Designing a nanobody against an acyl carrier protein

A single tyrosine stands out in this largely helical site on an acyl carrier protein from Actinomycetota, where hydrophobic and acidic side chains lie close together. The binder is a nanobody, and both chains are numbered sequentially, without an antibody numbering scheme. All structures and binding effects come from evaluating computed interfaces, not from measurement.

Target sequence: MTTVAEPAQLHDLIADVLDLDPGTVTDADTPATLPAWTSLRHLQLVVTLEEVYAVSFAYEEVRDVPSIGFLRDLLRGKGAAV

Starting nanobody: QVQLVESGGGLVQAGGSLRLSCAASGLTISNFVNGWFRQAPGKEREFVAAISLKGNLFYADSVKGRFTISRDNSKNTQYLQMNSLKPEDTAVYYCAALRVTRGSASSIRDYWGQGTQVTVSS

In silico complex, binder last:
Amino acid sequence: MTTVAEPAQLHDLIADVLDLDPGTVTDADTPATLPAWTSLRHLQLVVTLEEVYAVSFAYEEVRDVPSIGFLRDLLRGKGAAV
Amino acid sequence: QVQLVESGGGLVQAGGSLRLSCAASGLTISNFVNGWFRQAPGKEREFVAAISLKGNLFYADSVKGRFTISRDNSKNTQYLQMNSLKPEDTAVYYCAALRVTRGSASSIRDYWGQGTQVTVSS
């Protein structure tokens, strides 16, 4: 049986970092679709994800993030329950 | 009142070194992600280096191996050691104390210094 991860938890965290309303973020969103996703907010997002999910990123892994879905997959690959 | 004050900028020849300091008051830097950004004329502000709350170090590719970020919590001060400077490092350098969200809204805000000019001559 395939268990789908609860997307609202990750989405709510990302929305908070970007100063966006809850429920406005989807896995399909990108830096191009979310103007609030600036380089400053990107750094804040990366280090927030490290803290919340107890993972470590190399900058090269997260420098080019094509979508929130990509971030979810990266977190899953590091053992996060997302 | 929160204040971040950069110092240590100036004019230096290519190949030289500078050490930037960022002294904080009104906040405790160990509660923030500490970082440096820079902005050259006509360009967007770009990431240089950061220290996470866990102490993980992040560097832009353009400065990796040449710059070292550090902090001294007892002096509430972060530092950027810049070695092997190049003309393309010329910019205004800003220190930052960036908020971290821990699963709920935080009253802690992002804070920025006023910037310090670094000019690297050929």
């Amino acid at each position: 049986m395939t268990t789908v991860a609860e997307p609202a938890q990750l989405h709510d965290l990302i929305a908070d970092v970007l100063d966006l309303d809850p429920g406005t973020v989807t896995d399909a969103d990108t830096p191009a679709t979310l103007p609030a996703w600036t380089s400053l907010r990107h750094l804040q997002l990366v280090v927030t994800l490290e803290e919340v999910y107890a993972v470590s990123f190399a900058y090269e892994e997260v420098r080019d993030v094509p979508s929130i879905g990509f971030l979810r997959d990266l977190l899953r690959g590091k053992g996060a329950a997302v | 009142q929160v204040q971040l004050v950069e110092s240590g900028g100036g004019l230096v020849q290519a190949g030289g070194s500078l050490r930037l300091s960022c002294a904080a008051s009104g906040l405790t830097i160990s509660n923030f992600v500490n970082g440096w950004f820079r902005q050259a004329p006509g360009k967007e502000r770009e990431f240089v280096a950061a220290i996470s709350l866990k102490g993980n170090l992040f560097y832009a590719d353009s400065v990796k191996g040449r710059f070292t970020i550090s902090r001294d919590n007892s002096k509430n001060t972060q530092y950027l050691q810049m070695n092997s400077l190049k003309p393309e490092d010329t910019a205004v350098y800003y220190c930052a104390a960036l908020r971290v969200t821990r699963g709920s809204a935080s009253s802690i805000r992002d804070y920025w210094g006023q910037g310090t000019q670094v000019t690297v001559s050929s």

Each mutant is made from, and compared with, the best nanobody so far, called the template.

1. The mutations p.Ala50Gly and p.Val100Thr alter binding loops CDR2 and CDR3 of the starting design, whose contacts cannot be reliably modelled. If built, would this mutant be expected to beat the template? Result: Probably not; it would fall short. It has no reliable placement either, so contacts cannot explain the loss.

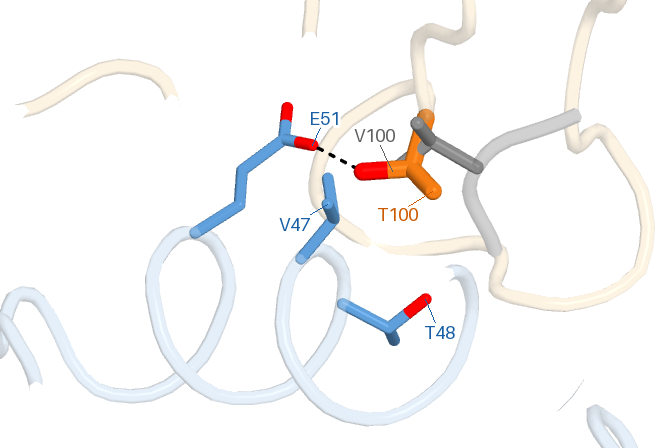
The p.Val100Thr mutation, with the old side chain gray, the new one orange, and target Val47, Thr48 and Glu51 blue. Only one of the repeated predictions is pictured each time, with dashes for its possible hydrogen bonds; the description keeps to bonds found in a majority of the models.

2. Lys54 in CDR2 has no assignable partners. After p.Lys54Asn, is the nanobody predicted to bind more or less avidly? Result: Apparently neither, and the template stays. Asn54 only grazes target Glu50, Glu51 and Val55, perhaps too lightly to matter.

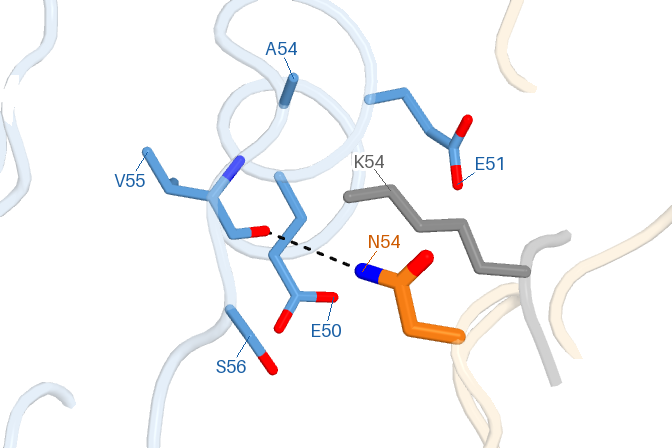
The p.Lys54Asn mutation with target Glu50, Glu51 and Val55.

3. Is p.Lys54Arg, at the same position, predicted to strengthen or weaken binding? Result: Predicted to strengthen it, and this mutant becomes the template. Arg54 rests against target Glu50 and Ala54. Its broad, positive guanidinium group may help the loop settle beside this acidic patch.

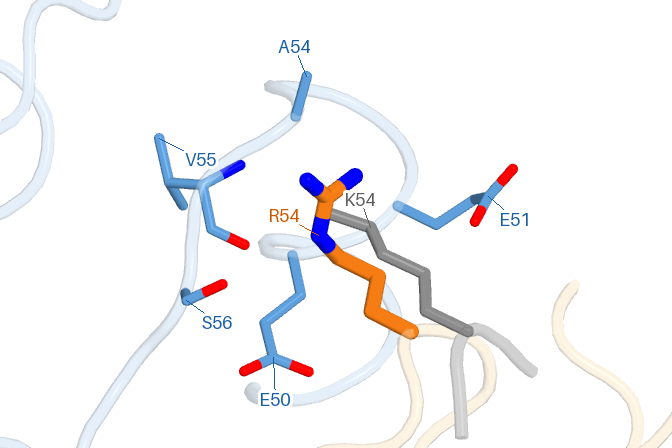
The p.Lys54Arg mutation with target Glu50, Ala54 and Ser56.

4. In CDR3, Val100 lies against target Val47, Thr48 and Glu51, while Ser104 brushes target Asp16. Is the mutant with p.Val100Trp and p.Ser104Gly predicted to be the better binder? Result: No, predicted worse. The nanobody no longer docks convincingly. Tryptophan may be too bulky, or glycine may loosen the loop; their effects cannot be separated.

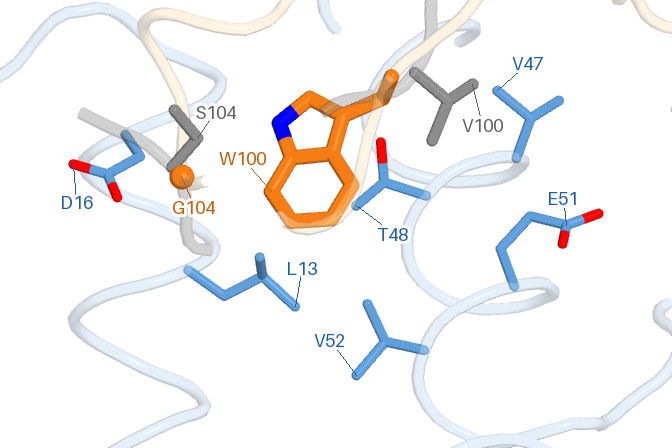
The p.Val100Trp and p.Ser104Gly mutations with target Asp16, Val47, Thr48 and Glu51.

5. Phe58 in CDR2 contacts target Val46, Glu50, Phe57 and Tyr59. How does p.Phe58Tyr change predicted affinity? Result: It probably leaves it unchanged, so the template stays. Tyr58 hydrogen-bonds to target Glu50, and binder Arg102 gains a salt bridge to target Glu51. Lost packing against target Phe57 may offset these gains.

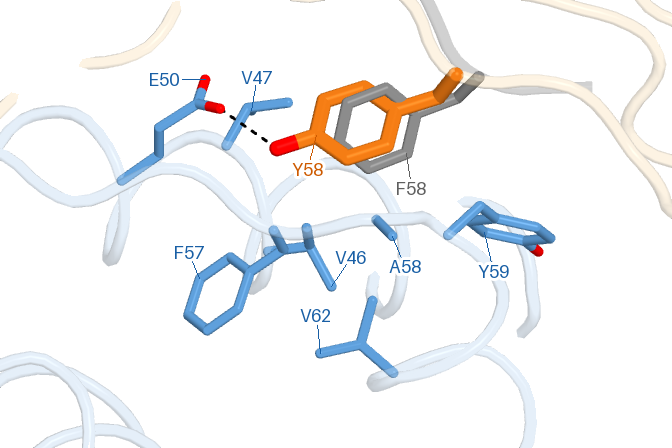
The p.Phe58Tyr mutation with target Val46, Glu50, Phe57 and Tyr59.

6. The binder's Tyr59, in CDR2, just reaches the target's own Tyr59. If the budget covers only improved binders, does p.Tyr59Leu qualify? Result: It doesn't; predicted binding is flat. Leucine is equally peripheral. Binder Phe58 gains contact with target Leu43 and Val47, but binder Arg99 approaches target Arg41, a possibly offsetting repulsion.

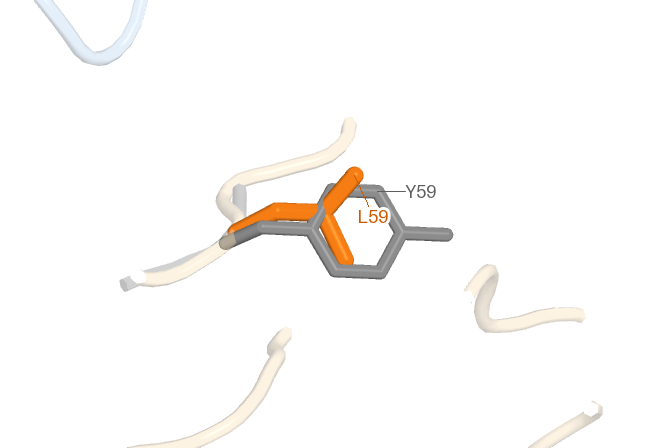
The p.Tyr59Leu mutation, with no target residue near enough to draw.

7. Ser52 in CDR2 hydrogen-bonds to target Glu50. Would a p.Ser52Met mutant be expected to outbind the template? Result: Most likely yes, by a wide margin, and it becomes the template. Met52 meets target Leu43. Binder Asn56 trades its hydrogen bond with target Glu50 for one with the target Phe57 backbone, and binder Phe58 gains target Ala58 and Val62. Binder Arg54 and Leu98 release target Glu50 and Leu40, respectively. A flexible hydrophobic chain seems to reseat CDR2 on the nonpolar helix face.

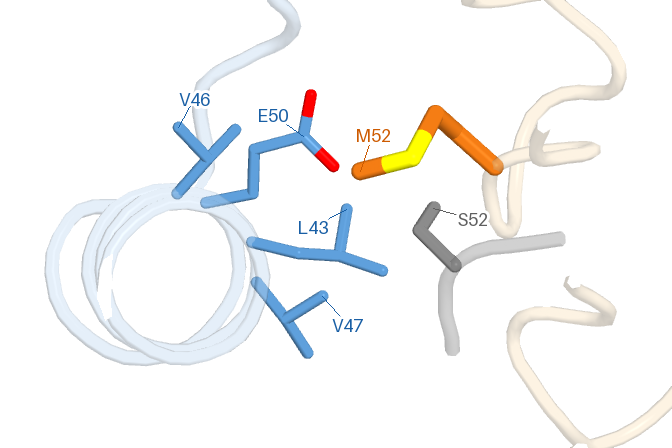
The p.Ser52Met mutation with target Leu43, Val46, Val47 and Glu50.

8. Asn31 in CDR1 makes no lasting target contact. After p.Asn31Asp, is modelled binding tighter or looser? Result: Apparently neither, so asparagine stays. Aspartate also finds no partner, which probably explains why its charge matters little.

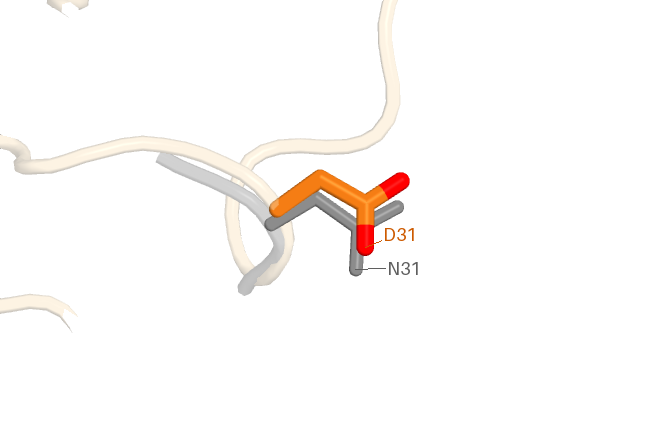
The p.Asn31Asp mutation, with no target residue within drawing range.

9. Binder Phe58 now contacts target Val46, Ala58, Tyr59 and Val62. Ala105 in CDR3 touches target Asp16 and Val17, with a backbone hydrogen bond to the former. Are p.Phe58Met and p.Ala105Val together predicted to strengthen or weaken binding? Result: Predicted to weaken it. Met58 contacts target Phe57, Tyr59 and Val62, while Val105 shifts to target Leu13. Losing either the aromatic ring or the hydrogen bond could be responsible.

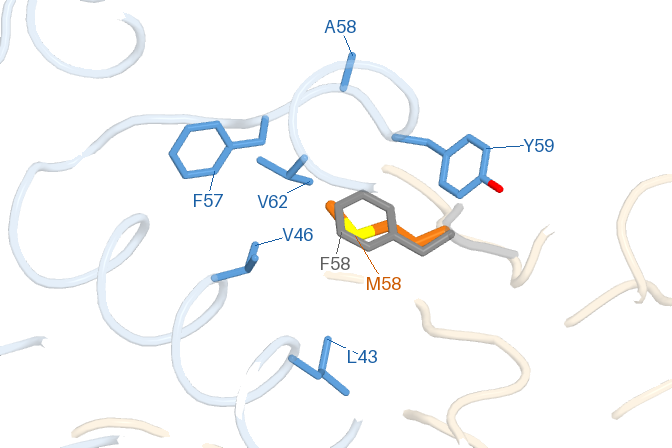
The p.Phe58Met mutation with target Val46, Phe57, Tyr59 and Val62.

10. Binder Ser104 skims target Asp16. Is the p.Ser104Asp mutant predicted to be the better binder? Result: No, predicted comparable, and it is not kept. Asp104 holds no steady contact, although binder Arg45 gains a backbone hydrogen bond to target Ser39. The side chain at 104 seems to contribute little.

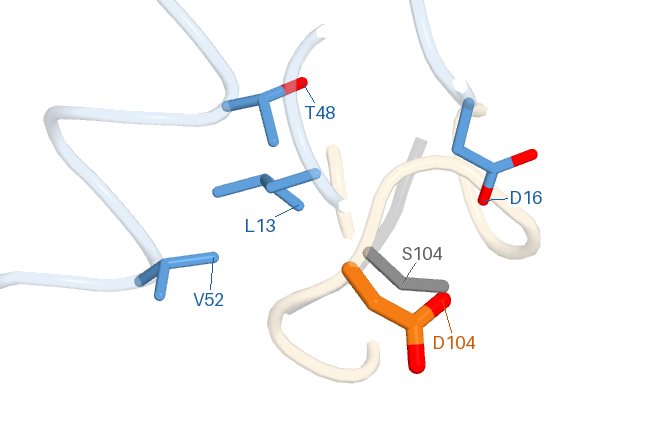
The p.Ser104Asp mutation with target Leu13, Asp16, Thr48 and Val52.

11. In CDR2, Met52 rests on target Leu43 and Asn56 bonds to the target Phe57 backbone. How do p.Met52Trp and p.Asn56Trp together change predicted affinity? Result: They probably lower it sharply. No dependable binding arrangement remains. Two large indole rings may overcrowd this region, though neither can be blamed individually.

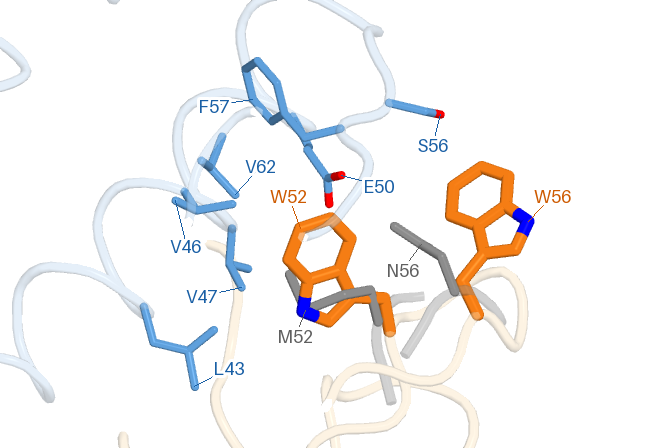
The p.Met52Trp and p.Asn56Trp mutations with target Leu43, Glu50, Ser56 and Phe57.

12. Binder Arg54 now leans on target Ser56, and binder Tyr59 makes a backbone hydrogen bond to target Tyr59. On a budget reserved for improvements, does p.Arg54Leu with p.Tyr59Asp qualify? Result: It doesn't; computed binding is flat. Leu54 scarcely reaches target Ser56, while Asp59 keeps the backbone bond, which needs no particular side chain. Binder Phe47 and Ala105 gain packing against target Ser39 and Leu13, respectively, perhaps balancing a lost salt bridge between binder Lys64 and target Glu60. Arginine at 54 appears dispensable in this setting.

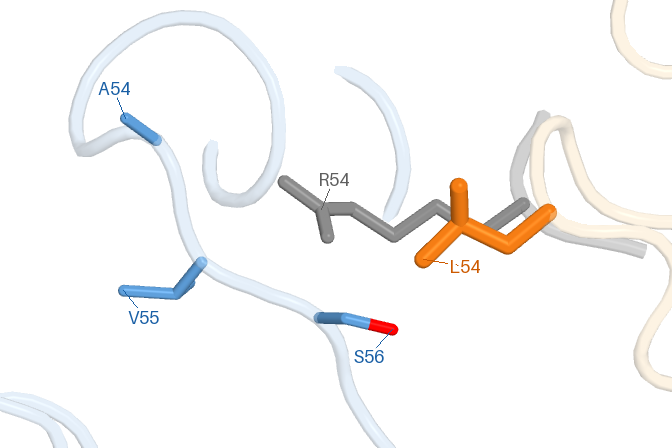
The p.Arg54Leu mutation with target Ala54, Val55 and Ser56.

13. Binder Phe58 sits among target Val46, Ala58, Tyr59 and Val62, and binder Val100 against target Val47, Thr48 and Glu51. Would p.Phe58Tyr with p.Val100Ala be expected to beat the template? Result: Most likely yes, and both are carried forward. Tyr58 keeps those partners, adds target Leu43 and hydrogen-bonds to the target Phe57 backbone, although binder Ala50 loses touch with Leu43. Ala100 retains valine's contacts, while target Glu51 gains a salt bridge with binder Arg99, plus packing and a bond to its backbone from binder Arg102. Alanine may make room for the arginines. Tyrosine alone was neutral on an earlier template, so the credit here remains unassigned.

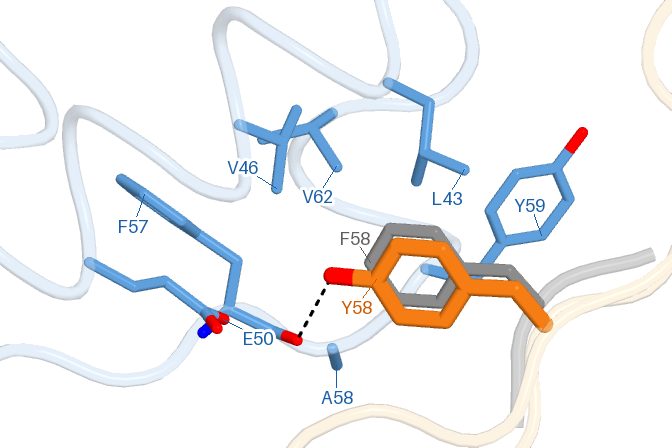
The p.Phe58Tyr mutation with target Leu43, Val46, Phe57, Tyr59 and Val62.

14. Val33 in CDR1 touches target Val47, whereas Ser107 in CDR3 has no steady partner. After p.Val33Thr and p.Ser107Lys, is the nanobody predicted to bind more or less avidly? Result: More avidly, it seems, and this becomes the template. Thr33 keeps the contact, Lys107 stays free, and binder Asn56 gains a hydrogen bond to target Ser56. Added positive charge may suit the acidic target, but the contacts do not single out either mutation.

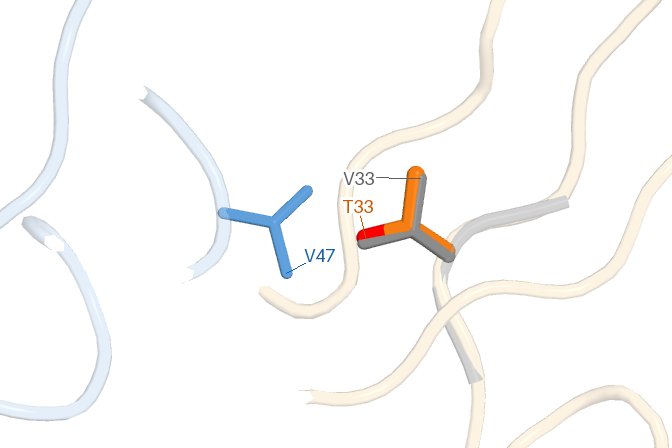
The p.Val33Thr mutation with target Val47.

15. Binder Thr33 lies on target Val47, and Ser106 in CDR3 touches and hydrogen-bonds to target Asp16. Are p.Thr33Phe and p.Ser106Arg together predicted to strengthen or weaken binding? Result: Predicted to weaken it greatly. Phe33 still meets target Val47, and Arg106 forms a salt bridge with target Asp16. However, binder Met52 leaves target Leu43, and hydrogen bonds from binder Phe47 and Asn56 to target Ser39 and Ser56 disappear. One or both larger side chains may pry the interface apart.

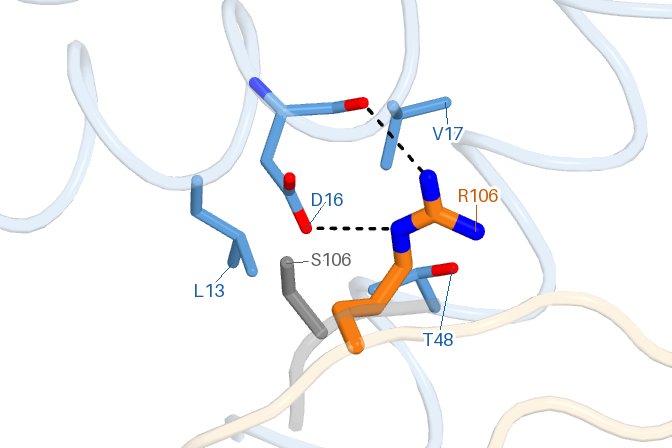
The p.Ser106Arg mutation with target Leu13, Asp16 and Val17.

16. Binder Met52 presses against target Leu43. Is the p.Met52Leu mutant predicted to be the better binder? Result: No, predicted worse. Leu52 only brushes target Leu43, Val46 and Glu50, and binder Asn56 regains its bond to Glu50. Hydrophobicity alone seems insufficient: branched leucine probably lacks methionine's reach and flexibility.

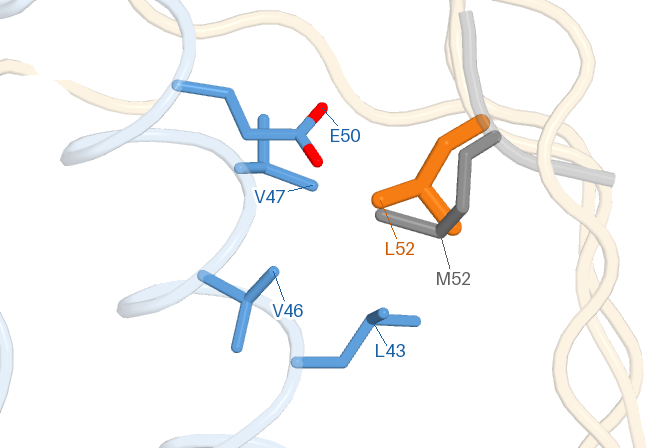
The p.Met52Leu mutation with target Leu43, Val46 and Glu50.

17. Arg102 in CDR3 lies along target Glu51. How does p.Arg102Ala change predicted affinity? Result: It probably leaves it unchanged, and the template stays. Alanine makes only glancing contact with that glutamate, suggesting that the arginine's packing adds little.

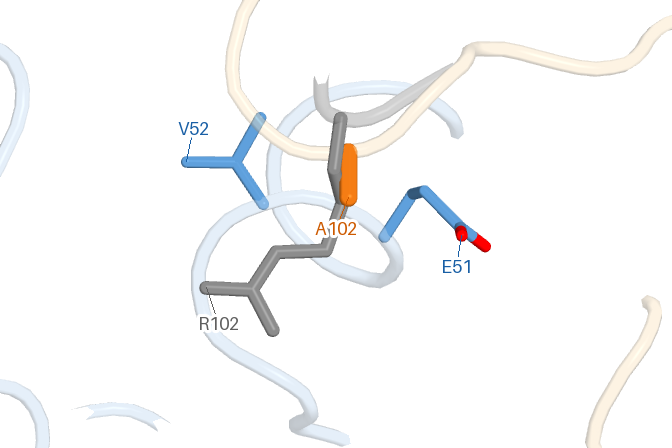
The p.Arg102Ala mutation with target Glu51 and Val52.

The best design overall is mutant 14, carrying p.Val33Thr, p.Ser52Met, p.Lys54Arg, p.Phe58Tyr, p.Val100Ala and p.Ser107Lys. It is predicted to bind far better than the start, with a confidently modelled interface.

Final nanobody: QVQLVESGGGLVQAGGSLRLSCAASGLTISNFTNGWFRQAPGKEREFVAAIMLRGNLYYADSVKGRFTISRDNSKNTQYLQMNSLKPEDTAVYYCAALRATRGSASKIRDYWGQGTQVTVSS

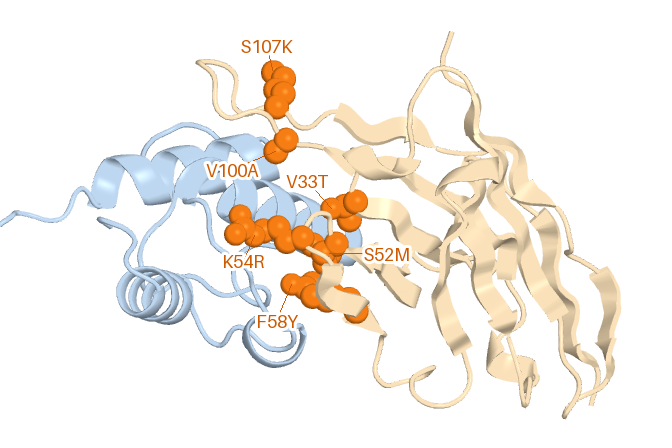
The final complex, with the target pale blue, the binder pale orange, and side chains that differ from the start as orange spheres.

The predictions favor hydrophobic coverage of target Leu40, Leu43, Val46 and Val47. Binder position 52 does best with long, flexible methionine, and position 58 with an aromatic ring, here a tyrosine that reaches target Tyr59 and Val62. Framework Phe37, Phe47 and Trp112 extend this coverage, while compact residues at binder positions 33 and 100 meet target Val47.

Around that core, the favored design supplies polar partners: binder Asn56 for target Ser56 and the Phe57 backbone, Ser106 for target Asp16, and Asp110 for target Gln44. Binder Arg99, Lys64 and Asp61 form salt bridges with target Glu51, Glu60 and Arg63, respectively. The predictions disfavor leucine at 52 and combinations that put bulky residues at 33, 52, 56, 100 or 106, and they suggest that a new salt bridge at the rim is a poor trade for disturbed packing around target Leu43.